The surface this binder covers is a patch of beta strands bordered by helices and loops, on an NAD(P)-binding domain-containing protein from Thermus scotoductus. The binder is a 114-residue nanobody whose framework carries three variable loops, CDR1, CDR2 and CDR3.

Target sequence: MLGLIGLGRMGLSMAKRWRARSLPVVGYDPDLEAQARARKEGIRVASSLADLAGQLTSPKTFWLMVPAGAVDSVLEGLAPYLSPEDLVVDGGNSFYRESQRRGEALAQKGVGFVDVGVSGFPG

Starting nanobody: QVQLVESGGGLVQAEGSLRLSCLVSGDTDGVIVAGWYRQAPGKQREFVARIQNNGLKYYADSVRGRFTISKDNSKKTLYLQMGSLQPEDTAVYYCRLGGLSRYWGQGTQVTVSS

Modelled complex:
């Protein structure tokens, strides 16, 4: 079970692709209209970050599809739910220097941070 | 159908060195991180080292400066070079892949004698 945070155009498209590959996903977005659109497309959507974390199997994987400027805010909201061996993946357009900072901060808690960029190959 | 096979463990004296290998086979689509964990008798499994697809490496404080993680993509092999080994490093060492799915190896025993 993967957690997907960010249900905008790219996030929703990714969730649909994962569903088509039979990869279990639960989505979350603070925007209620984004939640409604995702549910209409058949995507399982959590009501909060706490609810999202409660639906994932440990160690947890959180995949972020949010704008680069929102990543720190999302990490702050996730902090209470992160445990050692959890993985946070930034699928957005973060700068390398910011990714290094976030990776070091999370490593102190035993949490992995991985920046995969936008190399969302079409495929 | 991903398989992970660790090798290179064994008995070594304190201050000695070992190199662990993890041969990866199968379809690794969706793998974005690889790493090593260890479990000593009666203890919880703990993080040792991690390498990401972009080349960034992270280490547990207890091994920083003594262990080096690396990979060889052409051989599909993950490595852990362990130097300055101490009895506290005695454990079963596991390799792990993470991403869309996660995979564990069967483990290899490392025993450091005093």
């Amino acid at each position: 079970m993967l957690g997907l945070i960010g249900l905008g155009r790219m996030g929703l498209s990714m969730a649909k692709r994962w569903r088509a590959r039979s990869l279990p996903v639960v989505g979350y977005d603070p925007d209620l209209e984004a939640q409604a659109r995702a549910r209409k497309e058949g995507i399982r959507v959590a009501s909060s970050l706490a609810d999202l974390a409660g639906q994932l199997t440990s160690p947890k994987t959180f995949w972020l599809m949010v704008p680069a400027g929102a990543v720190d805010s999302v990490l702050e909201g996730l902090a209470p739910y992160l445990s050692p061996e959890d993985l946070v993946v930034d699928g957005g357009n973060s700068f390398y220097r910011e990714s290094q900072r976030r990776g070091e901060a999370l490593a102190q808690k035993g949490v992995g941070f991985v920046d995969v960029g936008v190399s969302g190959f079409p495929g | 159908q991903v398989q992970l096979v660790e090798s290179g463990g064994g008995l070594v004296q304190a201050e000695g060195s070992l190199r662990l290998s993890c041969l990866v086979s199968g379809d690794t689509d969706g793998v974005i991180v690889a790493g090593w964990y260890r479990q000593a008798p009666g203890k919880q499994r703990e993080f040792v080292a991690r390498i990401q697809n972009n080349g960034l490496k992270y280490y547990a404080d207890s091994v920083r400066g003594r262990f080096t993680i690396s990979k060889d993509n052409s051989k599909k092999t993950l490595y852990l070079q362990m130097g300055s080994l101490q009895p506290e490093d005695t454990a079963v060492y596991y390799c792990r892949l993470g991403g869309l799915s996660r995979y564990w190896g069967q483990g290899t025993q490392v025993t450091v004698s005093s």

Every structure and change in binding described here is computed by a model that judges predicted interfaces, and none is measured. Residues are numbered sequentially along each chain, not by an antibody scheme. Each round mutates the current lead, the best nanobody so far.

## Round 1

What does L100I/R102V, which puts two branched hydrophobic side chains in CDR3, do to the starting design?

Predicted affinity is about the same. The mutations reshape a leucine and remove a positive charge, but neither design can be placed reliably on the target, so there are no contacts to compare. The start remains the current lead.

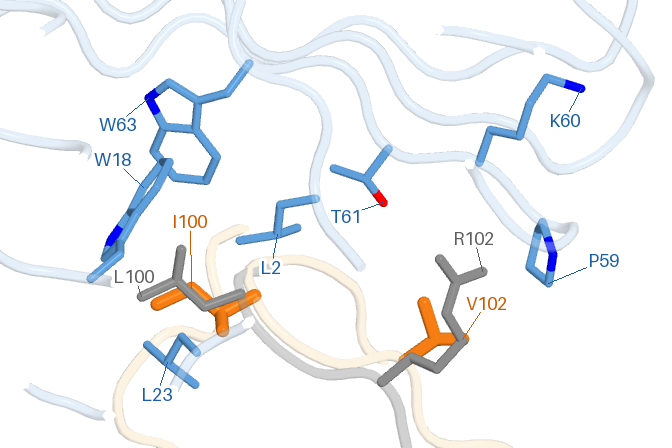
L100I/R102V is shown near target W18, L23, P59 and W63, with old side chains in gray, new ones in orange and target residues in blue. The close-ups each come from a single predicted structure, whose polar contacts are dashed; a bond that most other predictions lack is treated as absent in the text.

## Round 2

How does L56F/S101N, with one mutation in CDR2 and one in CDR3, compare?

It ranks about level with the start and is not kept. The new F56 ring rests against target helix residues Y96, S99 and Q100, while N101 grazes target L23. These contacts bring no clear predicted benefit here.

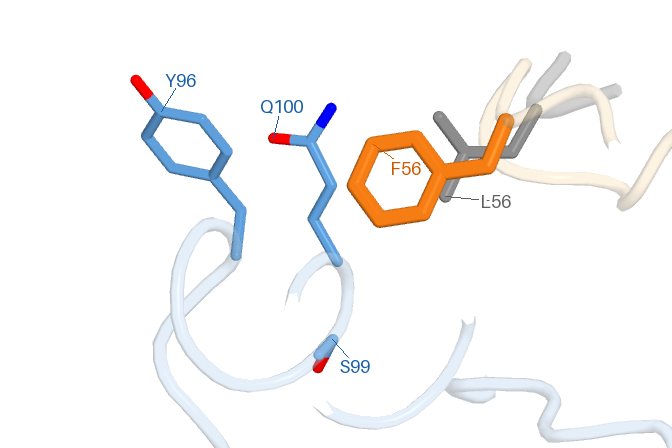
L56F is shown with target Y96, S99 and Q100.

## Round 3

Does N54D, a swap of amide for acid in CDR2, make a difference?

Predicted binding is essentially unchanged. Aspartate adds a negative charge in nearly the same shape and makes only glancing contact with target D115. The starting design stays.

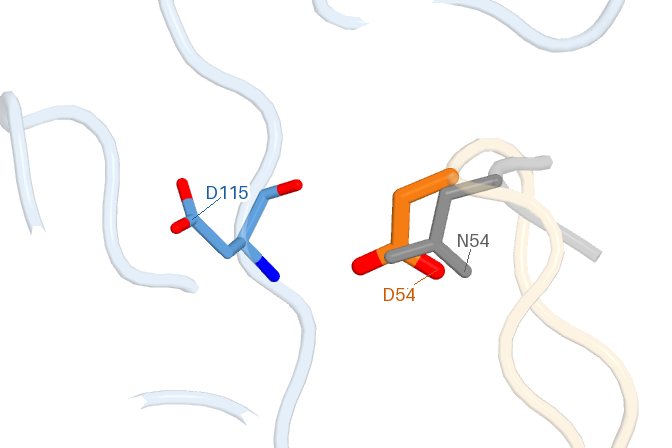
N54D is shown beside target D115.

## Round 4

What comes of I32E/Y58F?

The pair ranks lower and is dropped. CDR1 trades a hydrophobic side chain for a charged one, and a CDR2 ring loses its hydroxyl. Either could be responsible, and there is no dependable model of the complex to consult.

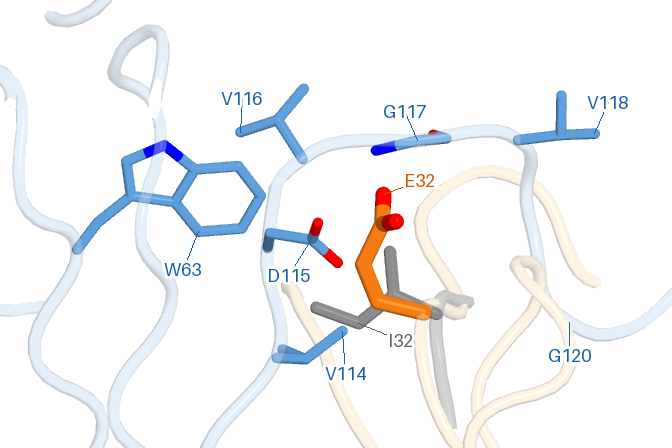
I32E is shown among target W63, V114, D115 and V116.

## Round 5

How does CDR3 respond to the added ring of G99F?

The variant is predicted to bind worse and is set aside. Glycine permits tight turns and close approach, so phenylalanine may strain or crowd the loop, though no reliable contacts confirm this.

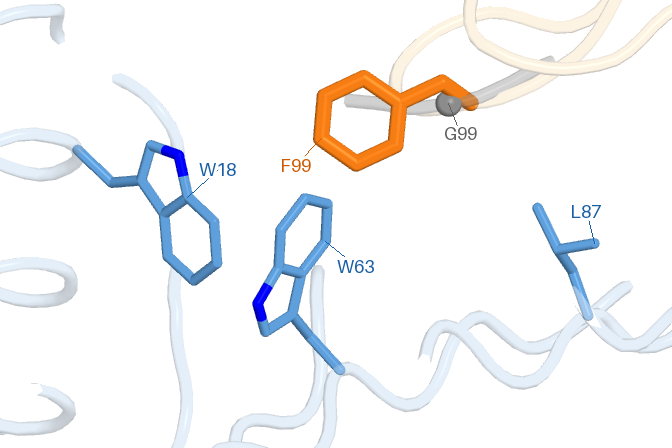
G99F appears with target W18, W63 and L87.

## Round 6

What if L100G removes the side chain next door?

Predicted affinity is lower, so leucine stays. The placement is still uncertain, but a loss of hydrophobic surface or a floppier CDR3 could account for the result.

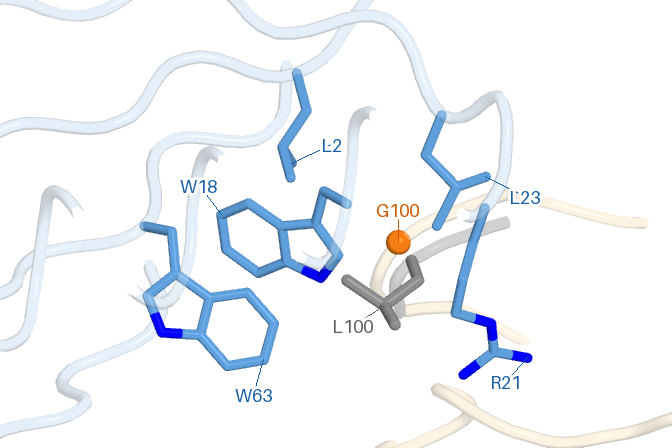
L100G appears with target W18, L23 and W63.

## Round 7

Where does I32S/L56N, which makes CDR1 and CDR2 more polar, leave the design?

It underperforms the start in silico and is discarded. Serine and asparagine offer less nonpolar surface to bury, which may matter, but the complex is too uncertain to implicate either one.

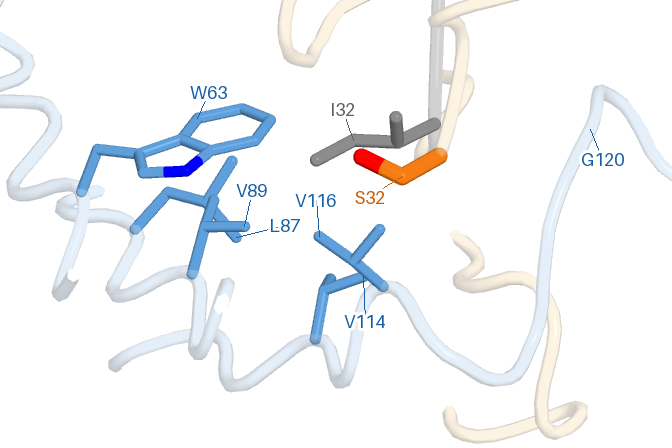
I32S is drawn with target L87, V89, V114 and V116.

## Round 8

What happens with N54D/G98K, an acid in CDR2 and a base in CDR3?

The result is a large predicted gain, and this becomes the current lead. The nanobody now has a well-defined position. Its D54 lies against target V114 and hydrogen-bonds to the backbone of target D115, while its K98 forms a salt bridge with target E85.

N54D alone changes little in round 3, so adding the lysine makes the difference, plausibly by anchoring CDR3 to an opposite charge. Whether K98 also needs D54 is untested.

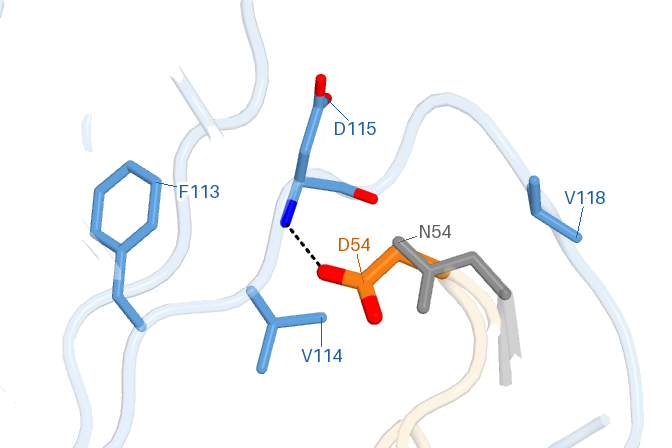
N54D is drawn with target F113, V114, D115 and V118.

## Round 9

How does the new lead take I32L/L100P, in CDR1 and CDR3?

Predicted affinity is far lower, and the pair is rejected. In the lead, I32 sits against target L87, V89, V114 and V116, and L100 against target W18, L23 and W63. The variant disturbs both hydrophobic clusters and has no settled position. Proline's rigid backbone or leucine's different branching could be the cause.

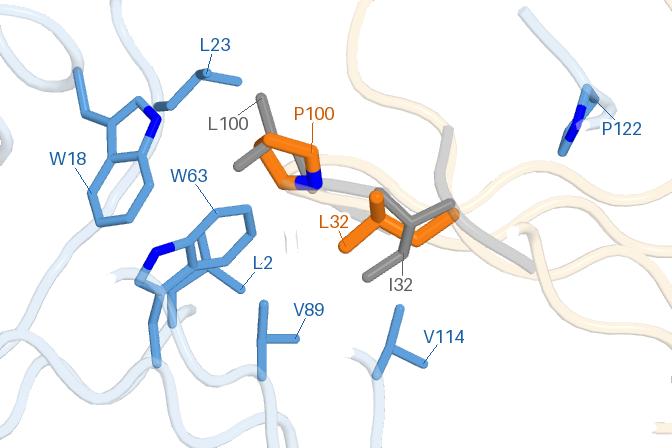
I32L/L100P is shown with target W18, L23, W63, V89 and V114.

## Round 10

What is the effect of R96Y/L100N, both in CDR3?

This variant ranks far lower, and the lead holds. Binder R96 only brushes target P59 beforehand, whereas L100 nestles among hydrophobic residues, and afterward the placement is unreliable. A polar asparagine seems poorly suited to that patch, although the tyrosine may contribute too.

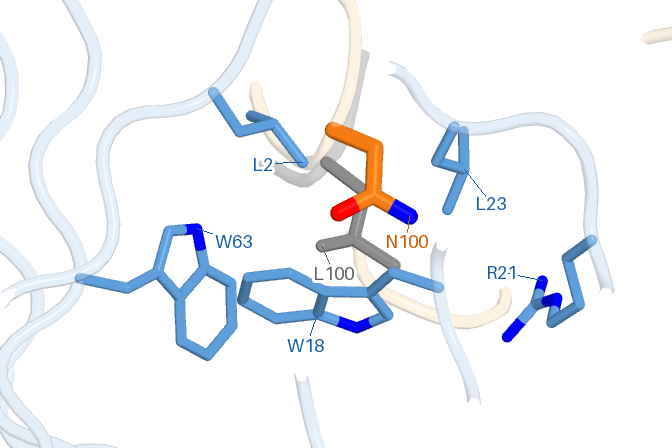
L100N, laid onto the earlier design's pose, is shown with target W18, L23 and W63.

## Round 11

What about L100I alone, which only moves a methyl group?

It is predicted to bind worse and is not adopted. Isoleucine keeps target L23 and picks up L2, but loses W18 and W63. Branching closer to the backbone apparently fits the two tryptophans less well.

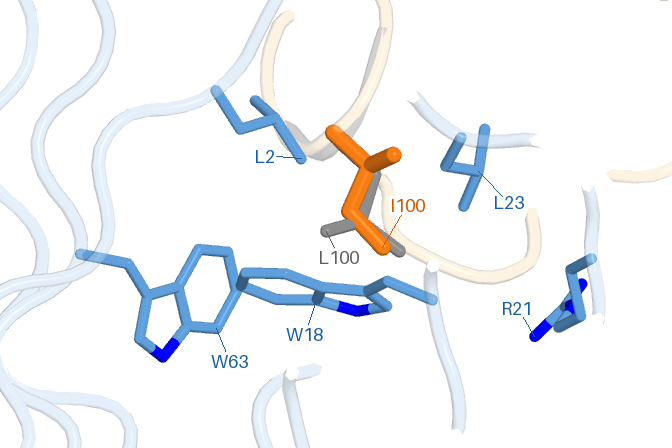
L100I is shown with target L2, W18, L23 and W63.

## Round 12

And how does an aromatic side chain fare there, in L100Y?

It brings a predicted loss, so L100 remains. Tyrosine retains target W18, L23 and W63 and adds L2 and R21, yet binder I32 loses its contact with target V116. The bulkier ring may nudge the nanobody out of place, so that extra contacts here cost fit elsewhere.

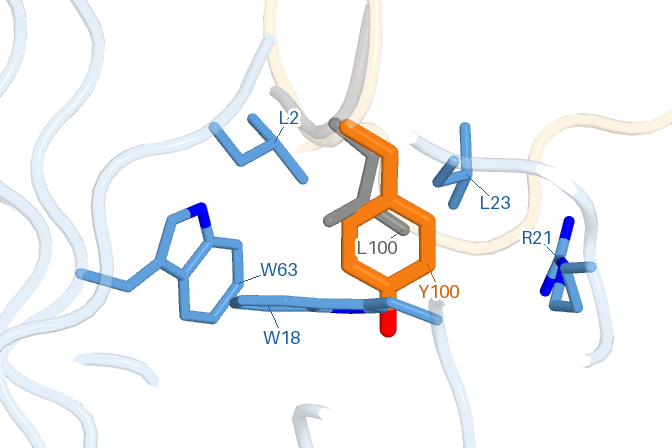
L100Y is shown with target L2, W18, R21, L23 and W63.

## Round 13

What follows when I32V/L56F shrinks a CDR1 side chain and enlarges one in CDR2?

Predicted affinity is higher, and both mutations enter the current lead. V32 keeps target V114 and V116 while giving up L87 and V89. Where L56 only skims target Y96 and Q100, F56 lies against Y96, S99 and Q100.

Fuller coverage of that helix by a flat ring is a plausible reason, but the two mutations are not separated. F56 makes the same contacts without a gain in round 2, so context may matter.

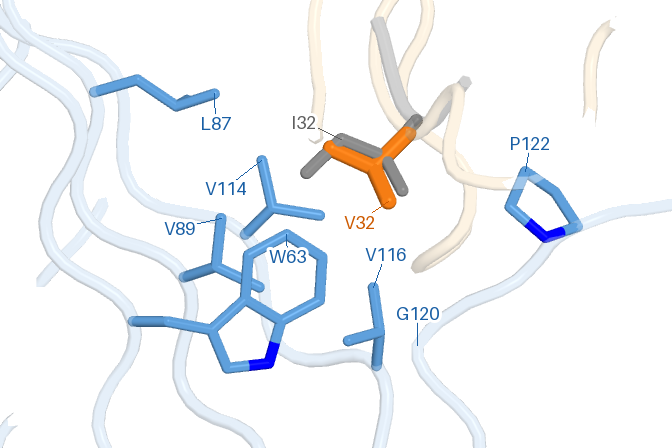
I32V appears with target L87, V89, V114 and V116.

## Round 14

How does Y58L, an aliphatic replacement for a CDR2 ring, turn out?

It underperforms by a wide margin in silico, and tyrosine stays. Y58 spans target helix residues G103, E104 and A107, while leucine reaches only A107. Binder D54 also loses its packing against target V114 and D115, and F56 loses target Y96.

New contacts appear, from binder V31 and A34 to target P122 and from binder K71 to the backbone of target F121. This suggests that the nanobody shifts without a broad ring to lie over the helix's small glycine and alanine.

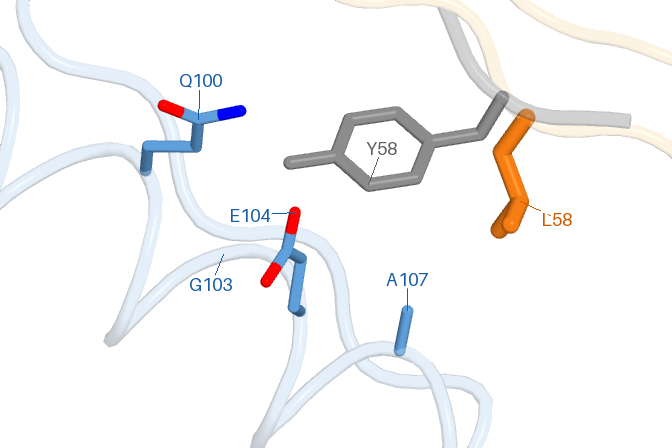
Y58L appears with target Q100, G103, E104 and A107.

## Round 15

What does N53I, a polar-to-hydrophobic change in CDR2, bring?

It outperforms the current lead in silico and is carried forward. N53 has only marginal contact with target V114, whereas I53 settles against target V116. Isoleucine probably suits these valines because it buries nonpolar surface without leaving an amide short of hydrogen bonds.

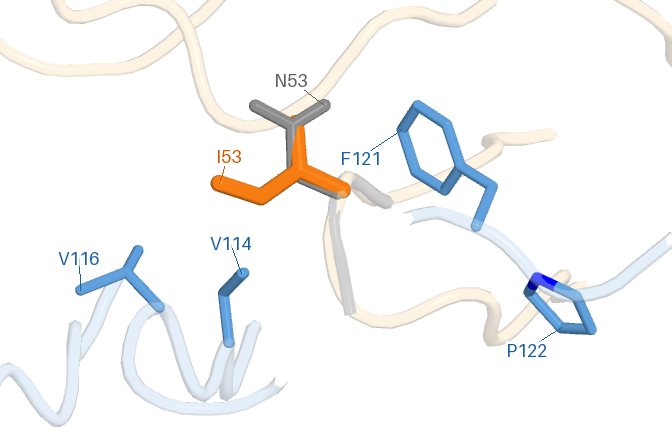
N53I is drawn with target V114, V116, F121 and P122.

## Round 16

What happens when V32A/Y58N shortens side chains in CDR1 and CDR2?

The predicted loss is large, and neither mutation is kept. In the lead, V32 meets target V114 and V116, and Y58 covers target G103 and A107. The variant cannot be placed with confidence, perhaps because both sites lose packing surface at once.

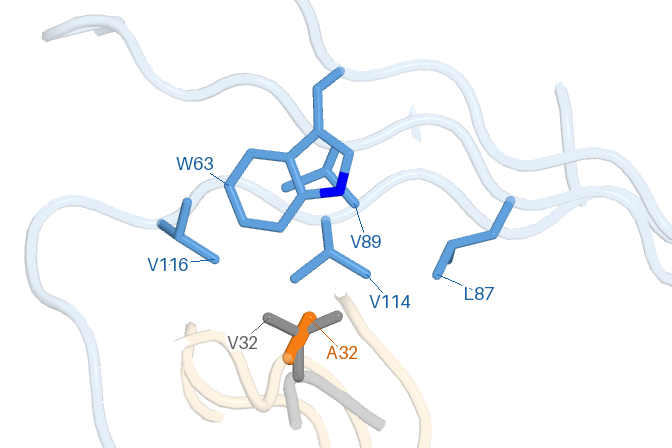
V32A is drawn with target V89, V114 and V116.

## Round 17

How does V32I/F56S do, restoring isoleucine in CDR1 and putting serine in CDR2?

It ranks far lower, leaving the lead unchanged. I32 regains target V89 alongside V114 and V116, but S56 finds no lasting contact in place of the ring's hold on the helix. Binder D54 also loses its packing and its hydrogen bond to the backbone of target D115. Since an earlier lead accommodates I32, serine is the likelier cause, though it is not tested alone.

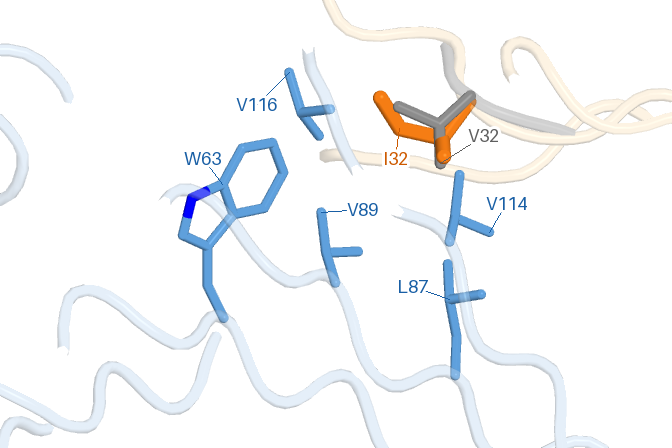
V32I is shown with target V89, V114 and V116.

## Round 18

What if D54Q/K98F makes these two charged positions neutral?

The design is predicted to bind far worse and is dropped. The longer Q54 lacks the backbone hydrogen bond and only grazes target F113, V114 and D115. F98 leans on target L87 but cannot form the salt bridge to E85. That hydrophobic contact seems a poor trade for the polar links, though each mutation's share is unknown.

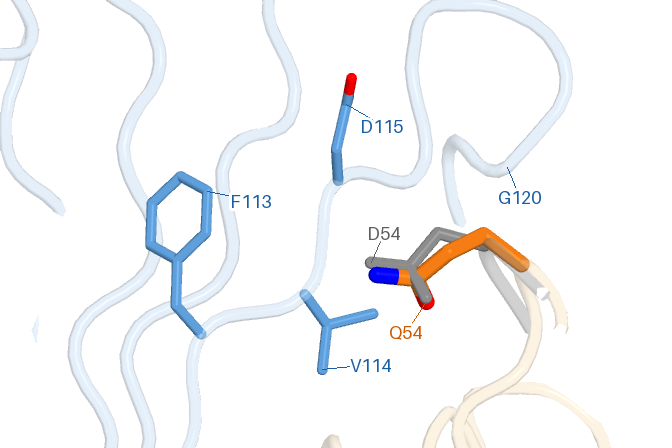
D54Q is shown with target F113, V114, D115 and G120.

## Round 19

What results from D29G/G99S, which adds a glycine to CDR1 and takes one from CDR3?

Predicted affinity is much lower, and the lead stands. The mutations remove the acid that pairs with target R21 and add a side chain where G99 passes lightly over target L2, T61, W63 and L87. The lost salt bridge or crowding could explain it, but the variant has no trustworthy placement to show which.

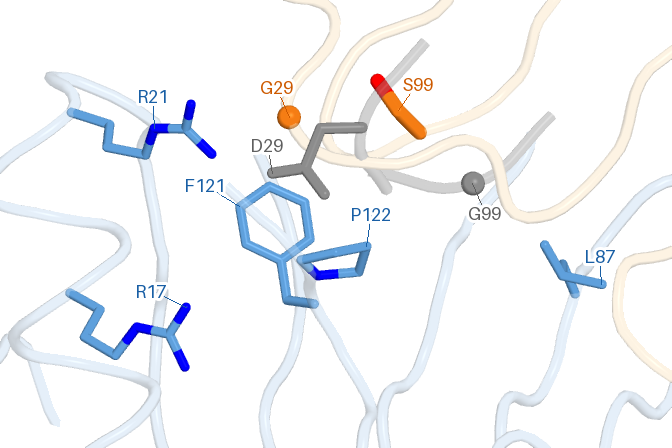
D29G/G99S is shown with target R17, R21 and L87.

## What this target wants

The best design overall comes from round 15 and carries I32V/N53I/N54D/L56F/G98K. It ranks far higher than the start, with a confidently predicted interface.

Final nanobody: QVQLVESGGGLVQAEGSLRLSCLVSGDTDGVVVAGWYRQAPGKQREFVARIQIDGFKYYADSVRGRFTISKDNSKKTLYLQMGSLQPEDTAVYYCRLKGLSRYWGQGTQVTVSS

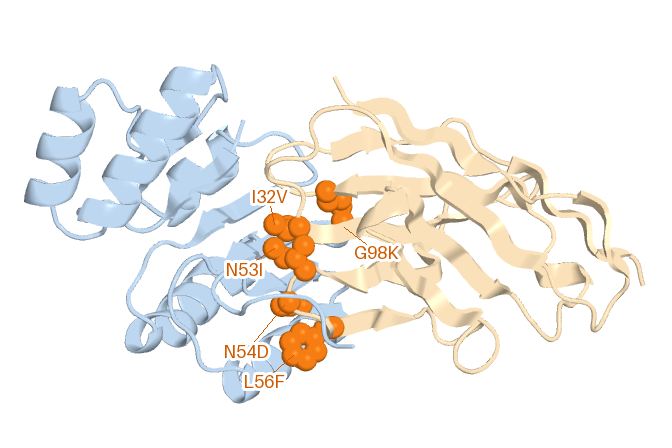
The whole final complex is shown with the target in pale blue, the binder in pale orange and side chains that differ from the start as orange spheres.

The predictions favor a hydrophobic center of well-fitted aliphatic side chains: binder V32 against target V114 and V116, I53 against V116, and L100 among target W18, L23 and W63. Along the target helix from Y96 to A107, they favor aromatic rings at binder positions 56 and 58, with the most direct evidence for Y58.

Around that center they favor polar anchors, especially binder K98 paired with target E85 and binder D54 bonded to the backbone of target D115. Binder D29 adds a salt bridge to target R21. The final model also has hydrogen bonds whose worth is not tested separately: framework Y37 to target E85, binder Q52 to the backbone of target F113, and binder R102 to target T61 and the backbones of K60 and E85.

The predictions disfavor shrinking, rebranching or enlarging binder L100, replacing the ring at 58 with leucine, and adding bulk at G99. Paired mutations also argue, less directly, against polar or very small residues at 32, small polar ones at 56, and removal of the charges at 29, 54 and 98. A side chain that gains contacts locally is best avoided if it loosens the modelled fit elsewhere.